# Design review: a minibinder against an SCP2 domain-containing protein

The target was an SCP2 domain-containing protein from Actinomycetota.

Target sequence: MSARVDYLSNEWINAVADSIKANSEIIAVARENIVSVTQIVTGTPHGDVTYHLESRDGQINFGKGPAKVSDIAFTQDWQTAVGVATGELNAQEAFISGKIRFKGDHERVIATQPLFLALDAVFSAVNANTNF

Starting binder: MDKDYSEENIEKLKKLAKKYRDIYRNSKSEFAPIFVIILLVKGKRLGISRDKTLKILREYLFKR

A model of the two together, with the target as the first chain:
Amino acid sequence: MSARVDYLSNEWINAVADSIKANSEIIAVARENIVSVTQIVTGTPHGDVTYHLESRDGQINFGKGPAKVSDIAFTQDWQTAVGVATGELNAQEAFISGKIRFKGDHERVIATQPLFLALDAVFSAVNANTNF
Amino acid sequence: MDKDYSEENIEKLKKLAKKYRDIYRNSKSEFAPIFVIILLVKGKRLGISRDKTLKILREYLFKR
């Protein structure tokens, strides 16, 4: 087992990107799902962190910085992000209570639901080897 | 006018909320909040207000 990574570090971002590239299910779903997502997390030990997921033309990119053109964006603080990732905070409750803010194209979210469902396993696996 | 239709649509939304609760209950994905967004949109398509949709979600998400 490789060394653990710190949540939202460059190493964590790279671990997620590597896991996506190795996942044939996600690559297959990407062929039918076009979306770009920006995630913004404020106040982390690494500063304010922005990262993106872009799915287009059968390619998926996951990396630091905003998507070139964001269809959707989520914004939250560090405490919220850690709470959700560790299971201490229910993600849906955090969203409903305003701790996670959404901006963007609601219809794009519905159209690309299969991609987001497939990604759950990637984040679960990486976060199991992650220091919070 | 469409009272029976409205009640049928409320039941459709409740079934969706339960389905998505079961799918996303233990999700640790950074995109887990999308299920709320999906239900708000589907509720709107069924003629159900945002406030009513959120009330249904709270019933299924936060009751133990």

All structures and effects on binding are computed predictions, presumably reasonable but never measured.

## Round 1: E30W and P33F

Upon E30W and P33F, the complex was predicted to form about as readily as with the starting design, which remained the reference. Both new rings reached target F74, but W30 gave up hydrogen bonds to target Y7, Q39 and N127, and binder F31 lost some packing. Gains and losses may have cancelled.

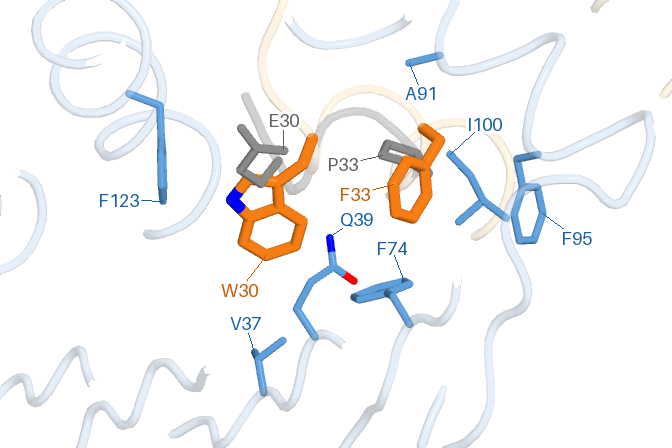
E30W and P33F, with old side chains gray, new ones orange, and target residues including Q39, F74 and F123 blue. Throughout, dashed lines are the polar contacts of just the one model drawn; the text follows the consensus of the predictions, so the two can differ.

## Round 2: I37Y and R45E

Modeled here were I37Y and R45E, which appeared to impair binding. I37 had sat among target F74, F95 and F102, while R45 had paired with target E107. The variant could not be placed reliably, so a buried hydroxyl and charge repulsion were only plausible causes.

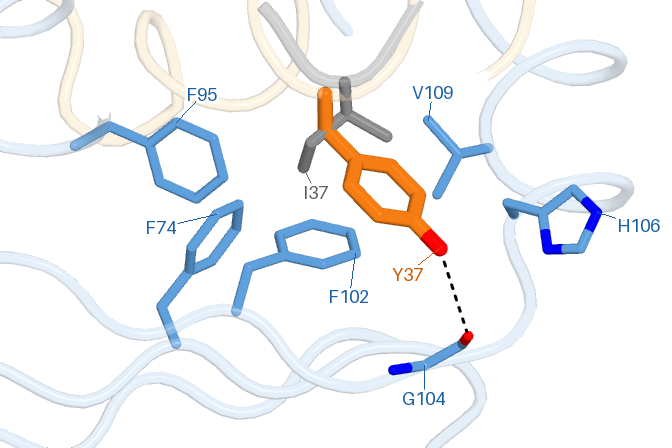
I37Y among target F74, F95, F102 and H106.

## Round 3: R45I and L54W

There was reason to expect weaker binding from R45I and L54W. The first removed the charge that paired with target E107, and the second put a bulky ring where leucine had met target I96. Either could have hurt, but the binder's position was uncertain.

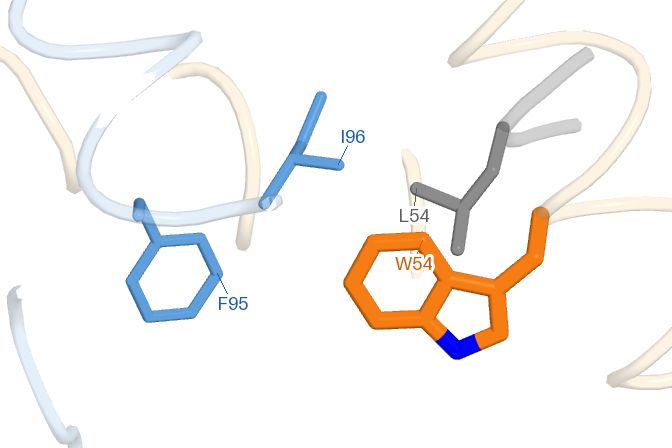
L54W beside target F95 and I96.

## Round 4: F31D and I38V

With F31D and I38V, the modeled complex formed far less readily, and no dependable arrangement emerged. F31 had filled a pocket lined by target V37, L53, F116 and F123, where burying a carboxylate would probably be costly. Valine also offered less surface to target V109 and I110.

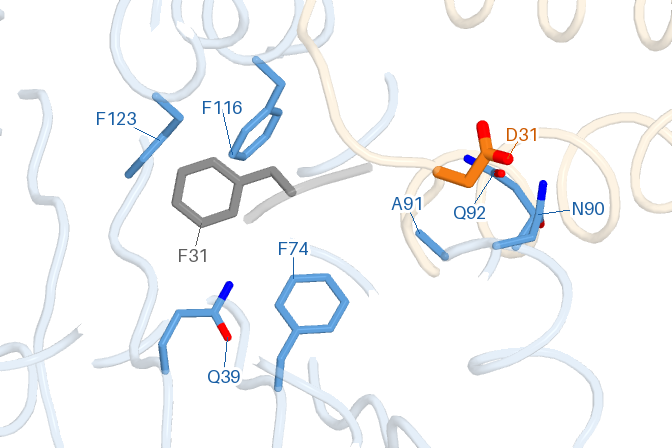
F31D, overlaid on the earlier pose, near target Q39, F116 and F123.

## Round 5: K28R and A32G

K28R and A32G appeared to leave predicted binding essentially unaffected. R28, in the loop before helix 2, settled against target T86 and G87 without evident benefit. G32 kept the hydrogen bond to target Q92, as a backbone contact could without a side chain.

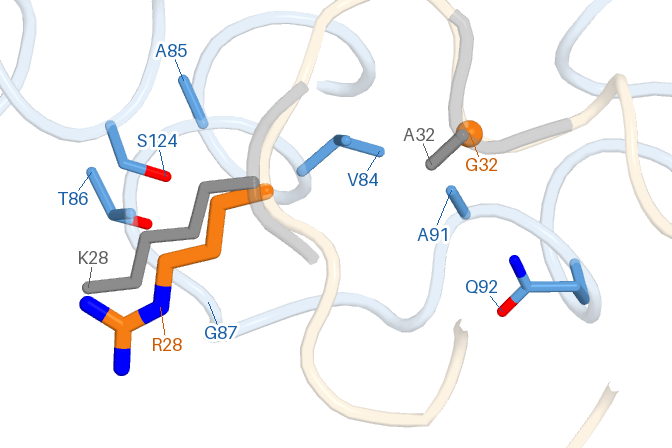
K28R and A32G near target T86, G87 and Q92.

## Round 6: M1D and F35Y

M1D and F35Y were expected to make binding neither stronger nor weaker. The binder's first residue had no lasting contact in either form. F35 had only grazed target Q92, whereas Y35 rested on target L117, apparently adding too little to matter.

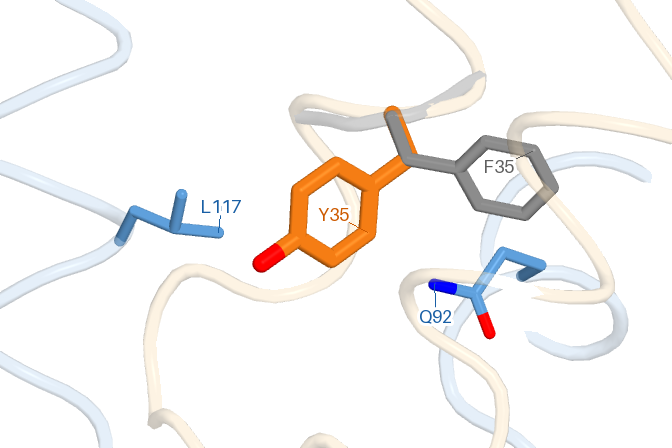
F35Y with target Q92 and L117.

## Round 7: R58V and F62L

After R58V and F62L, the complex was computed to form about as readily. Valine gave up only a marginal contact with target I96. Binder L62 lay against target Q92 and E93 instead of E93 and I96, seemingly an even trade.

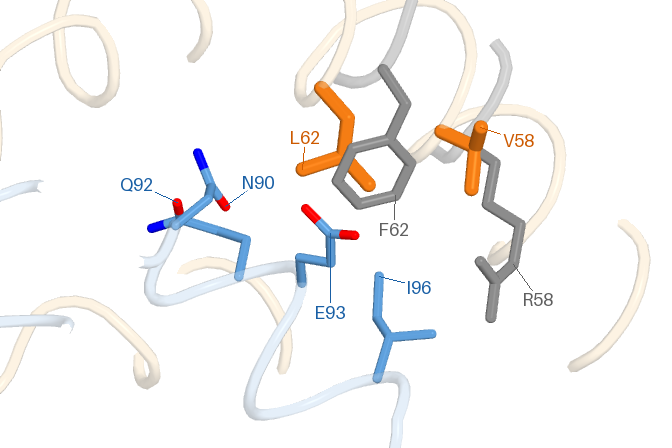
R58V and F62L near target Q92, E93 and I96.

## Round 8: F35H and L40I

Modeling F35H and L40I suggested enhanced binding, and this design became the reference. H35 lay against target F116 and L117 and hydrogen-bonded to target Q113, replacing binder Y20 as its partner. I40 merely brushed target F95. A polar ring plausibly suited this mixed surface, although neither change was tested alone. Binder R25 also gained a backbone hydrogen bond to target N90.

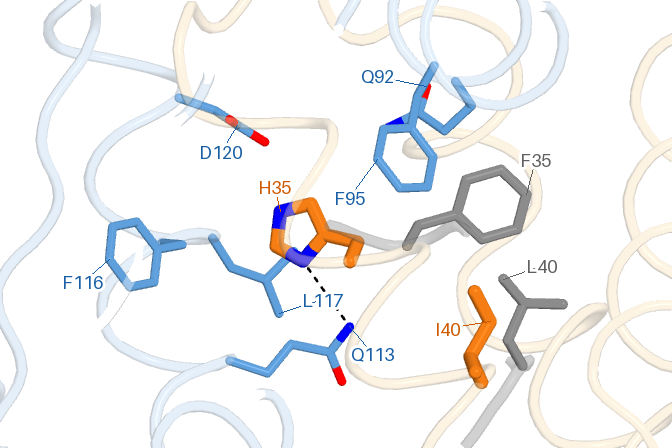
F35H and L40I with target F95, Q113, F116 and L117.

## Round 9: Y24S and L61F

Y24S and L61F were expected to weaken binding relative to the new reference. Y24, in helix 1, had rested on target Q92 and made a backbone hydrogen bond to target N90. Serine bonded to Q92 instead, and binder R25 also lost N90. The packing of F61 on target Q92 and I96 apparently did not compensate.

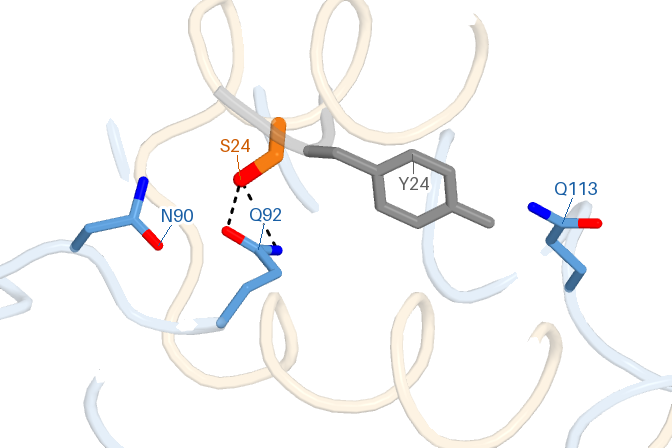
Y24S near target N90, Q92 and Q113.

## Round 10: Y24F and E30D

Upon Y24F and E30D, the complex was predicted to form less readily. The backbone hydrogen bond at binder position 24 moved from target N90 to Q92, and the shorter D30 bonded to target Y51 instead of N127. Binder R25, S29 and A32 lost hydrogen bonds, suggesting a less well seated loop.

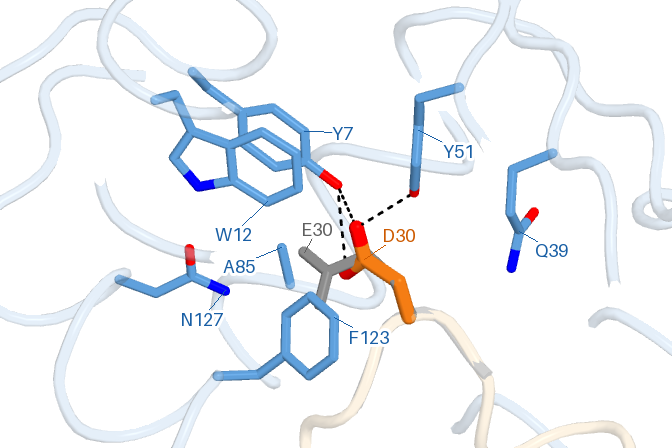
E30D among target Y7, W12, Y51 and N127.

## Round 11: L57W and R58Y

The changes modeled next, L57W and R58Y in helix 3, appeared to impair binding. Both original residues had touched target I96, and R58 now formed a salt bridge with target E93 in the reference. W57 shifted to target Q92 and Y58 found no steady partner, so the lost packing and charge pair were likely costs.

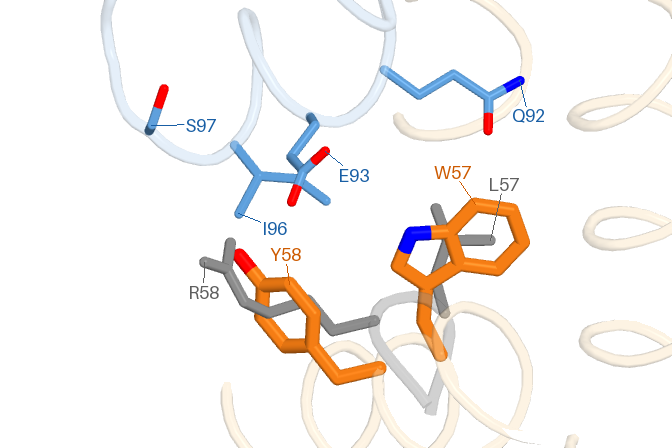
L57W and R58Y near target Q92, E93 and I96.

## Round 12: Y24N and R25Y

There was reason to expect that Y24N and R25Y weakened binding. N24 still touched target Q92, but both positions lost their backbone hydrogen bonds to target N90, and binder A32 lost its bond to Q92. The original side chains may have helped position the backbone.

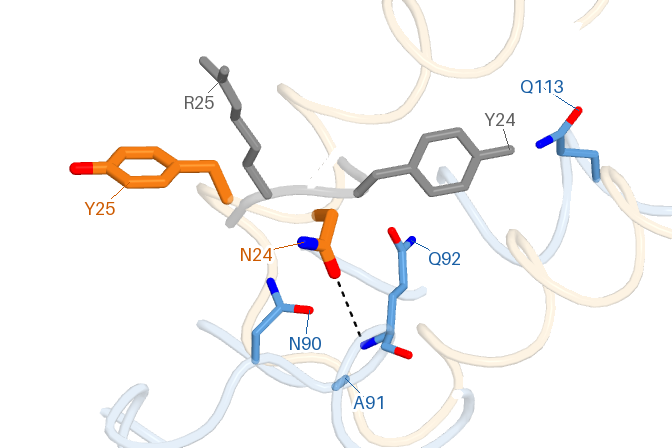
Y24N and R25Y beside target N90, A91 and Q92.

## Round 13: I34K and L61E

With I34K and L61E, the computed complex formed less readily. I34 had contacted target V37, I72, F74 and F116, of which lysine kept only F116. Charge was a likely problem at both positions, since K34 faced a hydrophobic patch and E61 lay near the similarly negative target E93.

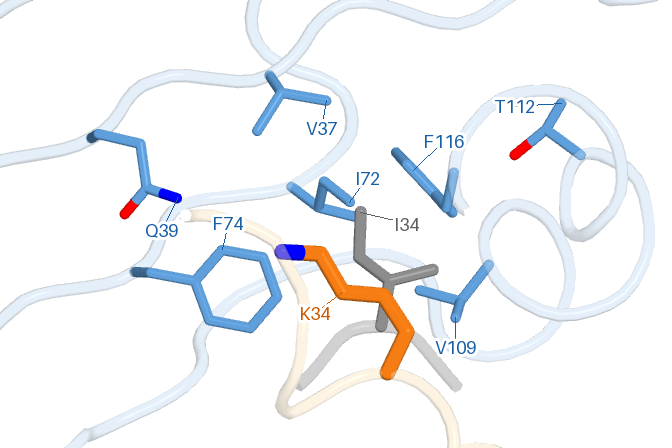
I34K among target V37, I72, F74 and F116.

## Round 14: S29I and R58Y

In the model, S29I and R58Y appeared to impair binding severely. I29 still touched target D120 but lost serine's hydrogen bond to it and the contact with target F123. Y58 kept target I96 but lost the E93 salt bridge. The larger drop than in round 11, which shared R58Y, hinted that a bulky, branched residue fitted the loop poorly.

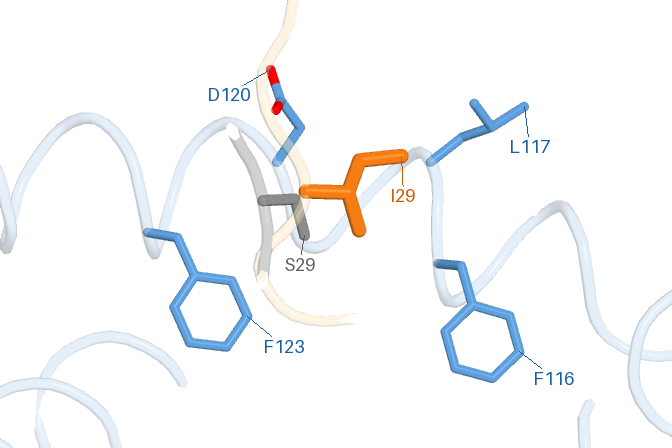
S29I near target F116, D120 and F123.

## Round 15: F31V and V41T

Weaker binding was expected from F31V and V41T. V31 retained target F116 and F123 but no longer reached target V37, Q39, Y51, L53 or F62. T41 added a hydrogen bond to target H106. Together with round 4, this suggested that the pocket needed a large hydrophobic side chain.

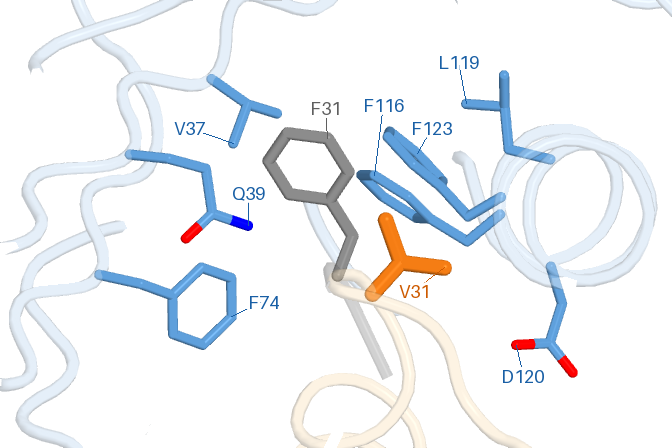
F31V among target V37, Q39, F116 and F123.

## Round 16: E30P and I34A

Upon E30P and I34A, the complex was predicted to form more readily, and both changes joined the reference. P30 kept the backbone hydrogen bond to target Q39 but lost the bonds to target Y7 and N127, while A34 touched only target F116. These reduced contacts did not explain the gain. Proline may have stiffened the turn into helix 2, and new contacts elsewhere, including binder Y24 on target L117, may have helped.

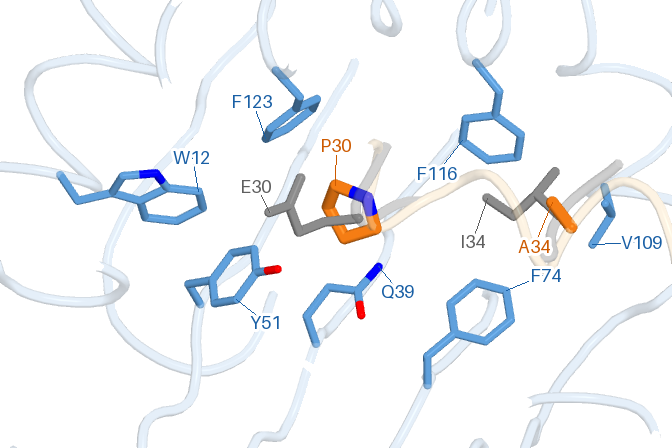
E30P and I34A near target Q39, F116 and F123.

## Round 17: I23M and S27Y

Modeled in this round were I23M and S27Y, which appeared to impair binding. Both larger side chains leaned on target L117, but the hydrogen bonds from binder S27 to target D120 and from binder H35 to target Q113 disappeared. The added packing seemed a poor substitute.

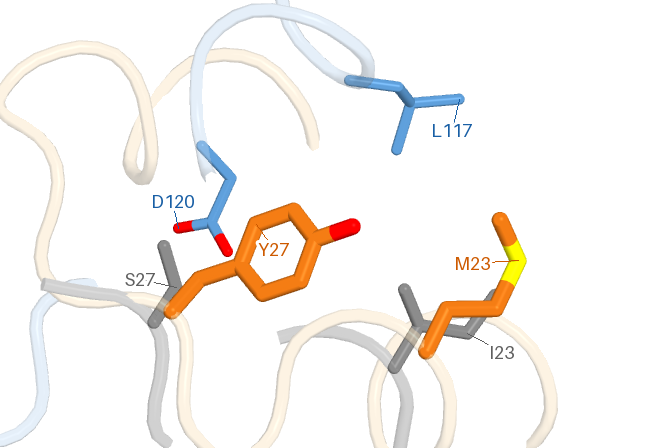
I23M and S27Y beside target L117 and D120.

## Round 18: L54I and L61F

There was reason to expect much stronger binding from L54I and L61F, and this design became the reference. I54 packed against target I96, which leucine had scarcely reached. L61 had touched target Q92 and E93, whereas F61 made no persistent contact. Binder Y20 and I23 replaced Y24 on target L117, and Y24 regained target N90.

The local contacts did not account for so large a gain, which may have reflected a resettling of the helices. L61F had also appeared in the unfavorable round 9, so it could not be credited alone.

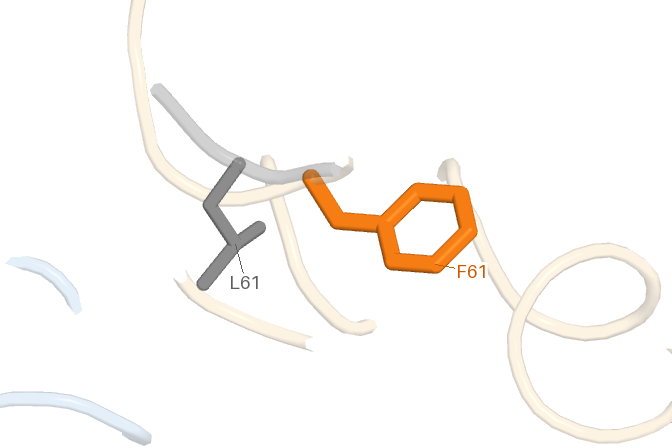
L61F, with the old binder overlaid on the new pose and no target residue near enough to draw.

## The resulting design

The round 18 design was the best overall, with far better predicted binding than the start and a confidently modeled interface. It carried E30P, I34A, F35H, L40I, L54I and L61F.

Final binder: MDKDYSEENIEKLKKLAKKYRDIYRNSKSPFAPAHVIILIVKGKRLGISRDKTIKILREYFFKR

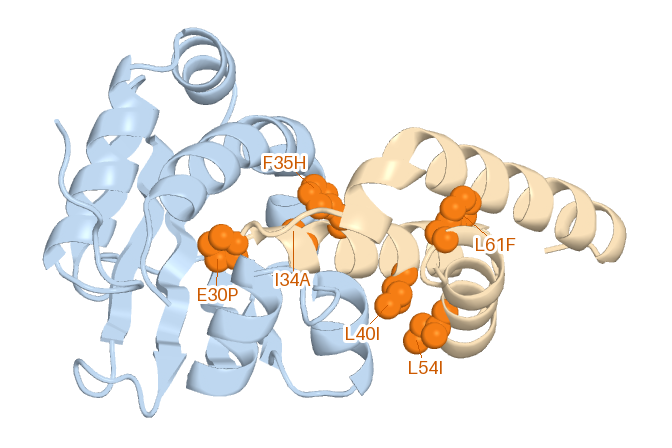
The final complex, with the target pale blue, the binder pale orange and the changed side chains as orange spheres.

## What the predictions favored

Changes came in pairs, so preferences at single positions remained inferences. The predictions favored a largely hydrophobic helix 2, with a large ring at F31 in the pocket around target L53 and F116, and an aliphatic I37 against target F74, F95 and F102. They also favored a polar H35 beside target Q113, and proline at binder position 30 combined with alanine at 34.

Around that core, they favored small serines at binder 27 and 29 near target D120, and backbone hydrogen bonds from binder Y24, R25 and A32 to target N90 and Q92. Binder R45 and R58 supplied positive charges for target E107 and E93, and binder I54, introduced with F61, covered target I96.

The predictions argued against charge at binder 31 or 34, a smaller residue at 31, acids facing target E93 or E107, and added bulk at binder 27, 29, 37 or 54.